A binder for this site on cobyrinic acid ac-diamide synthase faces a mixed chemical problem. The surface is largely helical, and its aromatic and aliphatic side chains lie among charged ones. Covering the nonpolar groups releases water, but any charge covered along with them needs a new partner.

The target sequence: MRIGVTNQKGGAGKTTTTLNVAGALNQLGNDVLVIDLDPQGHATEGLGFEDLYDDPERDSLFDVLPELERMDELEQLVVEHQEVDCVPSHETMINAEDALANVMKREERLEMLLDDADGRWDYVLVDCPPNLGVLTDNAIVATGNVLIPAQAKSTSIRAIELLFKQLRSIESAFGPVDELALVANEVEVDGEADEMMAWFRDVFEDKEDCAVFEVRKRVALQRAWNNGVSIFEHEEECDMESVYLDVARHLEGFHG

The starting binder, a nanobody: EVQLVESGGGLVQPGGSLTLSCAASGFTISNAVMAWYRQAPGKKRELVAGVFPLGYIYYMDSVKGRFTISRDNAKNSVYLQMNSLRAEDTAVYYCAAYYPIDPDHFETYWGQGTLVTVSS

This is the structural model for those sequences.
Amino acid sequence: MRIGVTNQKGGAGKTTTTLNVAGALNQLGNDVLVIDLDPQGHATEGLGFEDLYDDPERDSLFDVLPELERMDELEQLVVEHQEVDCVPSHETMINAEDALANVMKREERLEMLLDDADGRWDYVLVDCPPNLGVLTDNAIVATGNVLIPAQAKSTSIRAIELLFKQLRSIESAFGPVDELALVANEVEVDGEADEMMAWFRDVFEDKEDCAVFEVRKRVALQRAWNNGVSIFEHEEECDMESVYLDVARHLEGFHG
Amino acid sequence: EVQLVESGGGLVQPGGSLTLSCAASGFTISNAVMAWYRQAPGKKRELVAGVFPLGYIYYMDSVKGRFTISRDNAKNSVYLQMNSLRAEDTAVYYCAAYYPIDPDHFETYWGQGTLVTVSS
């Protein structure tokens, strides 16, 4: 099952959501691949692979995605982490949008790459850039399923609207795209946050296939990222582990 | 100061049509998510349709294809065109607004409601 983790707004908890849902799926006994498609490399750093980010001898998705004859090279990019497998980002990814601008099937390259390695992992999570561009398009086309990290703040209204417009545009051109969950991050305990959460549920939970999850701010989540592991391998027990397990169980329900 | 005033409710036969209107005052709807909710007797209030500031529209499944939400920022108003009405559409219909007041916060405004009765 392939899942894109995407929102148009930076600071919405995208990377935290990616890494801890991946960790939760691993805890439930699944083989998981995390692809860091974000040129900033925060998922790469959060898995302890920061030394690979600027290694001039290492090939990355920047080298592979523009080259149609290299669509069988996914596994050469994979590194092993104690919880998951990872395709790290690289500093050259800042140039990937330009490299893809005029290639054939530019939105379908990640899909081709993943299709060549199909069946290798139970779950593939793609940590998308926070912007609307060809890298995010590649993630959505390749996955057909999205997790939406968000904050219970008014700025999320604009970000969600722009994301919906992009998802429907991609669906019209390339095929079905399903919103599987919204993960609200750093939710505060107040009446305004409660009203925003109720609105999220109204918009996203009108069908049984999409769910809304609430993650509180916890310092342990940041410390786990600093230590290169998910919250599940971090020494500190964190009550948000149960929320990420609930997200993972929701995703497992689609295997049927 | 802030008001949402619904109108256009009434009695209609199954298969009939109604247009609901919501006039806003005390704020400008252009940056708000405008929505219609409904509440049948003994049931929870449910979202029927919403329209985002840039025009993205959302419908609950049971009304998709029958109802049309629209906004008119120049008239500071939102509308719900209801076609092919069914007995289960009988409810009090409420206009709501989710209005951003700064980058972190919004306010929610509610109207008093308008009754729609679908009956033979």

All structures here are computed, and every verdict on binding is a prediction from a modeled interface, not a measurement. Numbering is sequential along each chain and follows no antibody scheme, so any number above 120 belongs to the target.

At the start, the binder's V33 in CDR1 and F52 in CDR2 rest against target I157 and W199. The CDR2 backbone hydrogen-bonds to E161, while framework residues Y37 and L47 meet D202. CDR3 reaches K153, S154 and T155 as well as the stretch from E192 to W199. Each step alters the parent, meaning the best design so far.

## Step 1: Position 107

The substitution of E to R at position 107, in CDR3, comes out ahead in the prediction. The glutamate has no lasting partner, whereas the arginine forms a salt bridge with target E192. Reversing a charge near an acidic patch plausibly explains the gain, even though binder F106 loses touch with S154. This design becomes the parent.

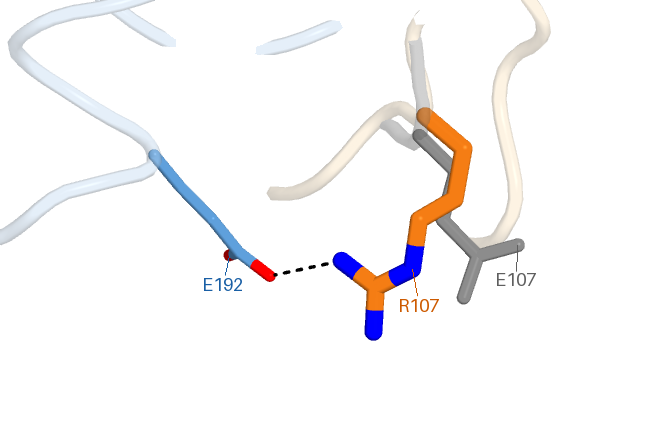
E to R at position 107 beside target E192, with the old side chain gray, the new one orange and the target residue blue. Only one of the repeated predictions is pictured each time, with dashes for its possible hydrogen bonds; the text follows the consensus of the predictions, so the two can differ.

## Step 2: Positions 56, 106 and 108

Y to V at position 56, F to V at position 106 and T to H at position 108 together come out behind in the prediction. In CDR2, the shorter V56 keeps E161, F164 and K165 but no longer reaches R168. In CDR3, V106 retains its neighbors, while H108 gives up threonine's hydrogen bond to E195. Either loss could matter, and the parent stays.

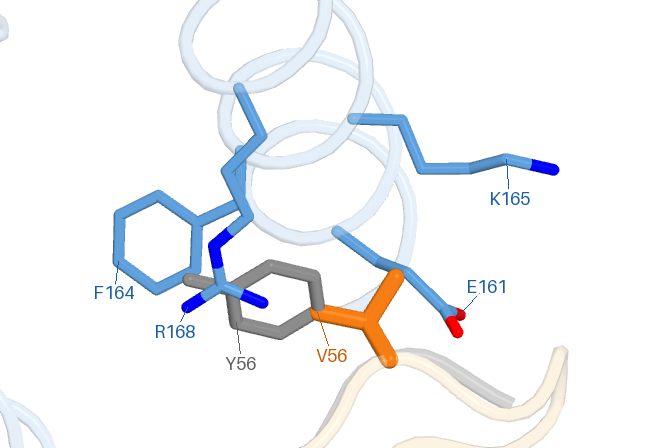
Y to V at position 56, with target E161, F164, K165 and R168.

## Step 3: Positions 53, 56 and 103

With P to H at position 53, Y to V at position 56 and P to Y at position 103, the design falls far behind in the prediction. The model cannot place this binder reliably, so its contacts cannot be read. In the parent, the backbone of P103 in CDR3 hydrogen-bonds to target S154 and T155. Removing two prolines may loosen both CDR2 and CDR3, though no single substitution can be blamed.

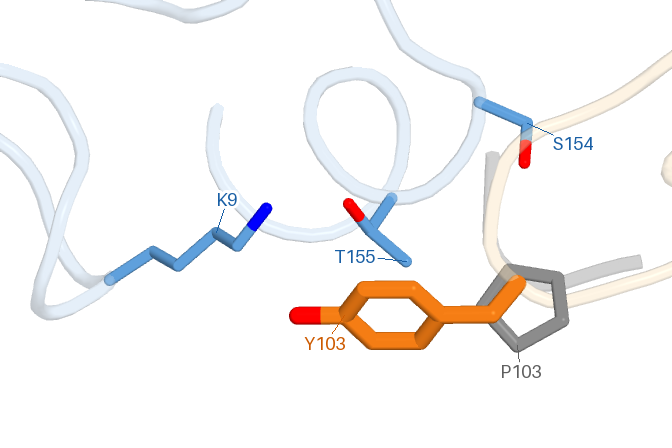
P to Y at position 103, with target K9, S154 and T155.

## Step 4: Position 106

On its own, F to L at position 106 runs about level with the parent in the prediction. The phenyl ring lies against target E195 and M196, and leucine against S154 and M196. Either nonpolar side chain apparently serves beside the methionine. The substitution is not adopted at this step.

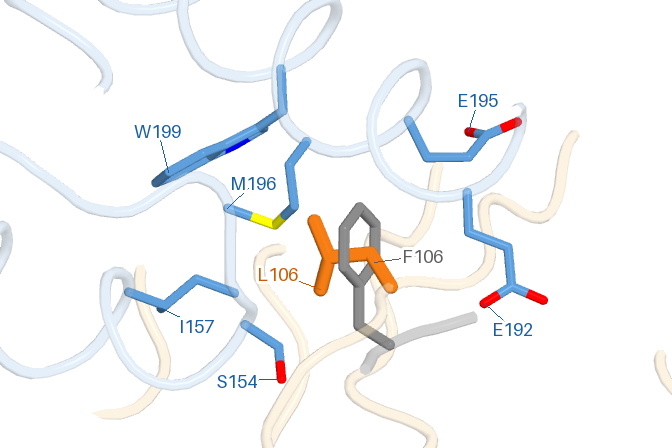
F to L at position 106 among target S154, I157, E192, E195, M196 and W199.

## Step 5: Positions 98, 105 and 106

Three CDR3 substitutions, Y to H at position 98, H to I at position 105 and F to L at position 106, come out ahead in the prediction. H98 keeps a ring against target W199, and L106 now touches that tryptophan along with S154 and M196. I105 only grazes S154 and E192, where H105 has a backbone hydrogen bond and a packing contact. Binder T108 adds a backbone hydrogen bond to E195.

Since leucine alone makes little difference, the gain may reflect the loop settling differently around W199. All three substitutions pass into the new parent.

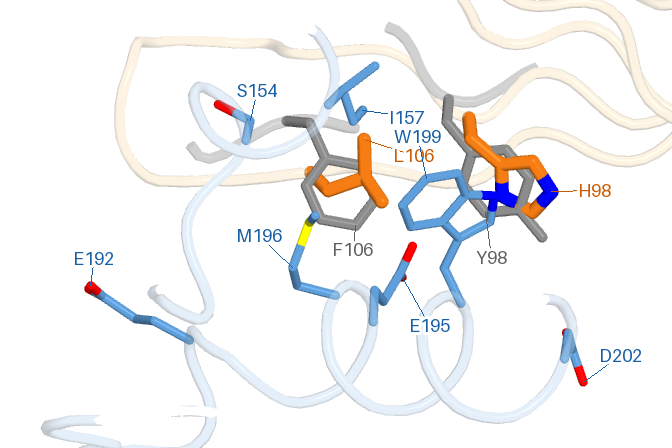
F to L at position 106 and Y to H at position 98, with target S154, I157, E192, E195, M196, W199 and D202.

## Step 6: Positions 30, 31 and 102

The prediction hardly moves for S to T at position 30, N to D at position 31 and D to S at position 102. Neither CDR1 position engages the target steadily. Position 102, in CDR3, bonds to S154 through its backbone, which serine supplies as well as aspartate does. The parent is retained.

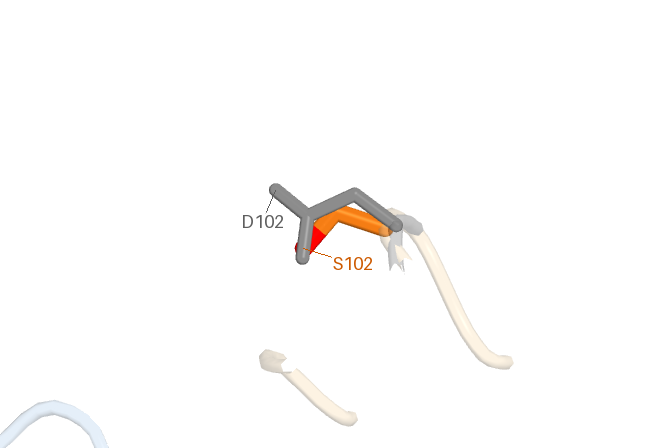
D to S at position 102, with no target residue near enough to draw.

## Step 7: Position 57

I to K at position 57 yields a near tie in the prediction and is not kept. Although its CDR2 neighbors Y56 and Y58 both touch the target, neither side chain at 57 does so consistently. The added charge presumably finds nothing to pair with.

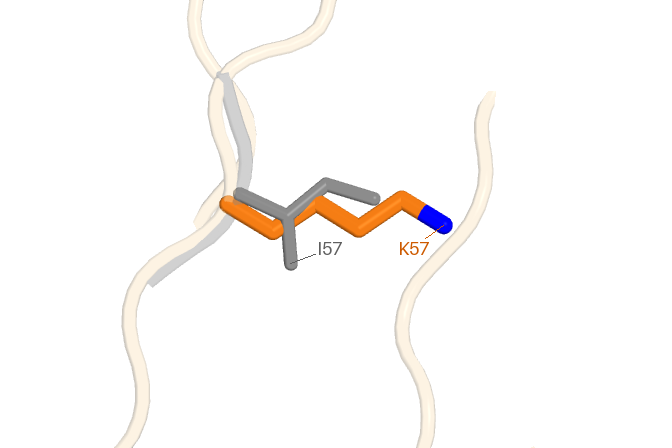
I to K at position 57, with no target residue in drawing range.

## Step 8: Position 30

Taken alone, S to T at position 30 also comes out about even in the prediction. This CDR1 residue has no persistent target contact with or without the extra methyl group, and the parent keeps its serine.

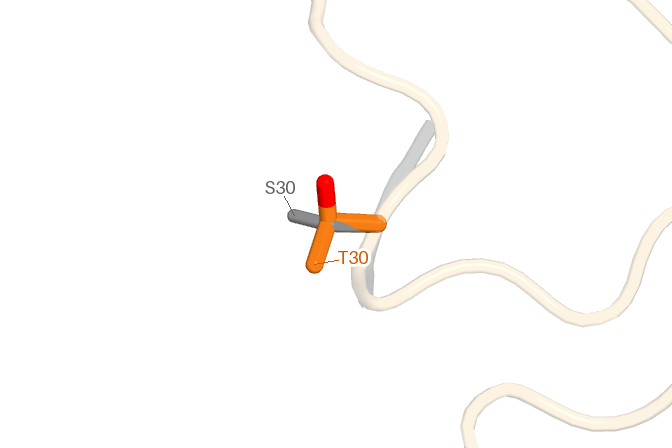
S to T at position 30, with no target residue close enough to show.

## Step 9: Positions 33, 98 and 106

Combining V to Y at position 33, H to F at position 98 and L to D at position 106 puts the design far behind in the prediction. Y33 and F98 keep their predecessors' partners. D106 hydrogen-bonds to target S154 but leaves W199, and binder P103 loses its bonds to T155. Stripping water from a carboxylate beside M196 is a likely cost, although the two larger rings may contribute.

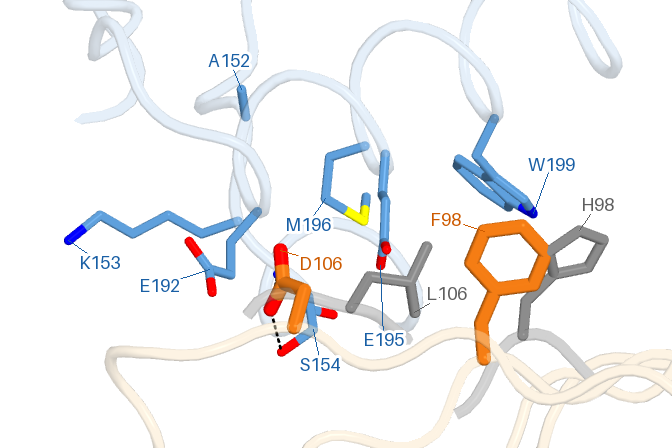
L to D at position 106 and H to F at position 98, with target A152, K153, S154, E192, E195, M196 and W199.

## Step 10: Position 106

L to Y at position 106 comes out far behind in the prediction. Tyrosine keeps target M196 and W199, trading S154 for I157 and E195. The R107 salt bridge to E192, absent in this parent, returns. However, binder V33 loses I157, P100 loses S154 and P103 loses a hydrogen bond to T155.

A ring alone is probably not the trouble, since phenylalanine matches leucine in the earlier setting of step 4. The hydroxyl's added length and polarity may instead unsettle the surrounding contacts.

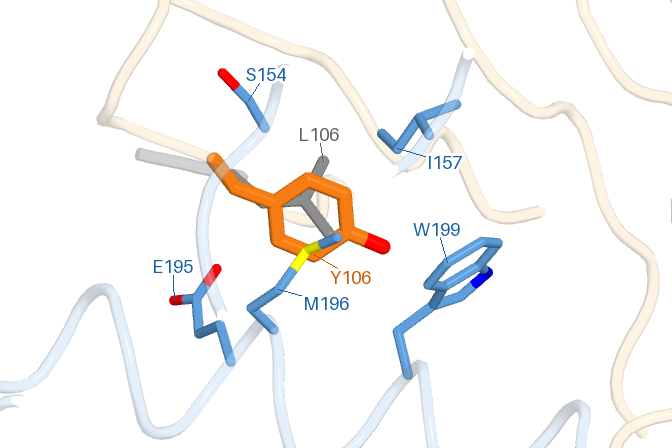
L to Y at position 106 among target S154, I157, E195, M196 and W199.

## Step 11: Position 53

The prediction places P to H at position 53 behind the parent. Proline only brushes target I157 and E161, while histidine hydrogen-bonds to R158 and, through its backbone, to E161. Yet binder F52 loses I160, and V33 loses W199. Proline's rigidity may hold CDR2 in a shape whose nonpolar packing is worth more than the new polar bonds.

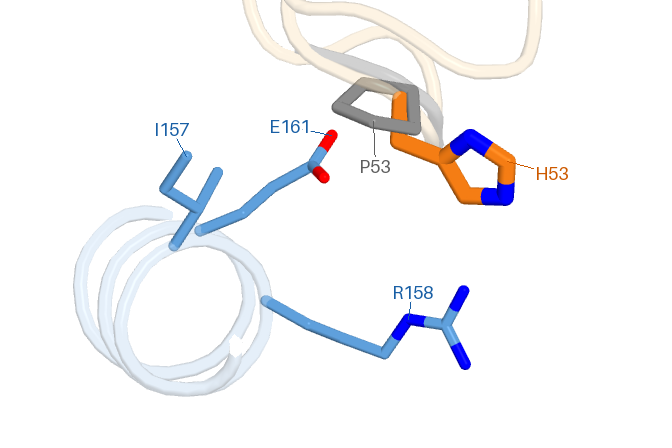
P to H at position 53, with target I157, R158 and E161.

## Step 12: Positions 54, 56 and 105

L to H at position 54, Y to W at position 56 and I to Y at position 105 leave the design far behind in the prediction. The whole binder shifts. H54 loses leucine's hold on target R158 and E161, W56 moves from the helix bearing F164 to G191, E192 and E195, and Y105 lands on V203. The new side chains seem collectively incompatible with the parent's placement.

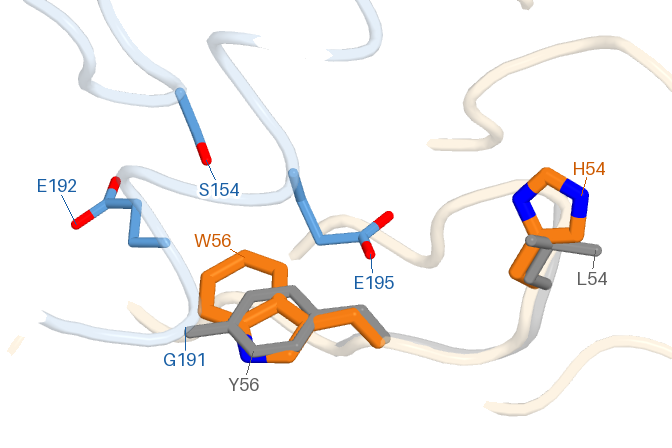
Y to W at position 56 and L to H at position 54, with the old binder laid onto the new pose beside target S154, G191, E192 and E195.

## Step 13: Position 98

With H to S at position 98, the design comes out behind in the prediction. Histidine lies against target W199, which the short serine scarcely reaches. Tyrosine and phenylalanine also make that contact in other designs, suggesting that a ring's reach and flat face are what suit this position.

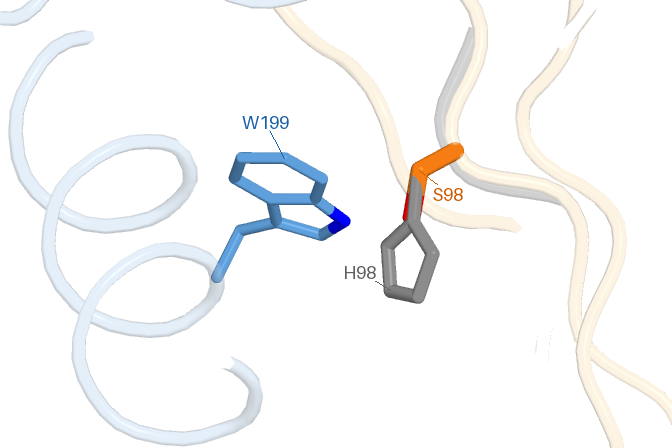
H to S at position 98 beside target W199.

## Step 14: Position 105

I to Y at position 105 trails the parent in the prediction. Tyrosine makes fuller contact with target E192 than isoleucine does, but nearby CDR3 residues give ground. P103 and T108 lose backbone hydrogen bonds to T155 and E195, respectively, and L106 leaves S154. The large ring probably displaces the loop.

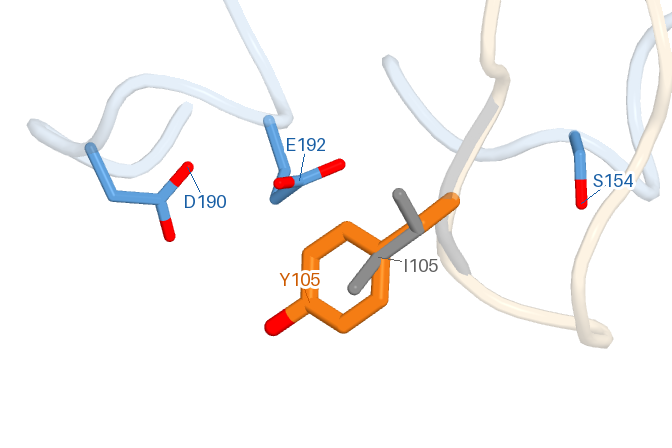
I to Y at position 105, with target S154, D190 and E192.

## Step 15: Position 100

P to N at position 100 comes out behind in the prediction. Proline sits against target S154, while asparagine hardly meets it. Further along CDR3, P103 loses a hydrogen bond to T155, and D104 loses its salt bridge to K153. This spread of losses suggests that proline braces the loop.

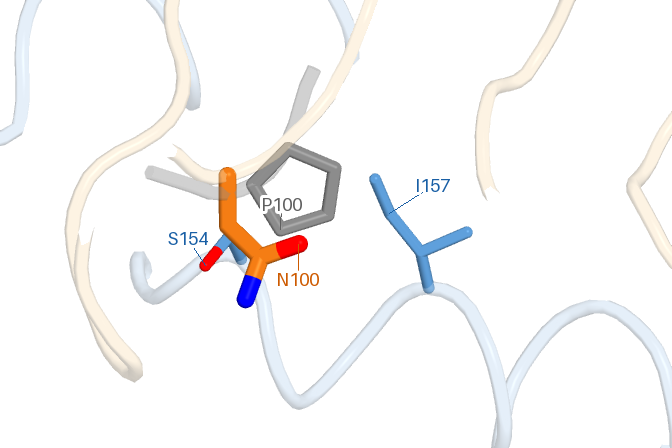
P to N at position 100, with target S154 and I157.

## The resulting design

The best design is that of step 5, which comes out far ahead of the start in the prediction. It carries Y to H at position 98, H to I at position 105, F to L at position 106 and E to R at position 107.

Its sequence: EVQLVESGGGLVQPGGSLTLSCAASGFTISNAVMAWYRQAPGKKRELVAGVFPLGYIYYMDSVKGRFTISRDNAKNSVYLQMNSLRAEDTAVYYCAAHYPIDPDILRTYWGQGTLVTVSS

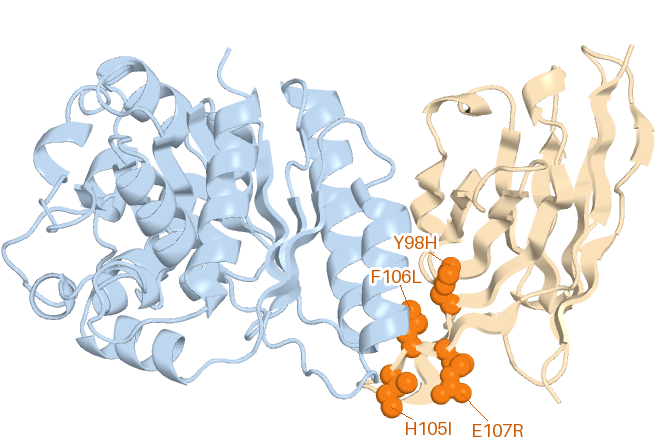
The final complex, with the target pale blue, the binder pale orange and the side chains that differ from the start as orange spheres.

## What the site asks of a binder

The predictions favor close cover of target I157, M196 and W199. The binder supplies it with V33, F52, a ring at position 98 and a nonpolar residue such as leucine at 106. L54 and Y56 extend the interface along the helix bearing E161, and Y37, L47 and Y58 attend to D202 and V203, though these roles rest mainly on modeled contacts.

At the polar margin, the favored design pairs acidic D104 with target K153, the T108 hydroxyl with E195, and the CDR3 backbone with S154 and T155. Arginine is preferred to glutamate at 107, although its salt bridge does not persist in the final model. Prolines are favored at 53 and 100, probably for loop shape, while the substitutions tried at 30, 31, 57 and 102 matter little.

The predictions argue against serine at 98, tyrosine at 105 or 106 and, less certainly, a charge at 106. On this surface, they disfavor a new local contact that comes at the expense of the packing and backbone bonds around it.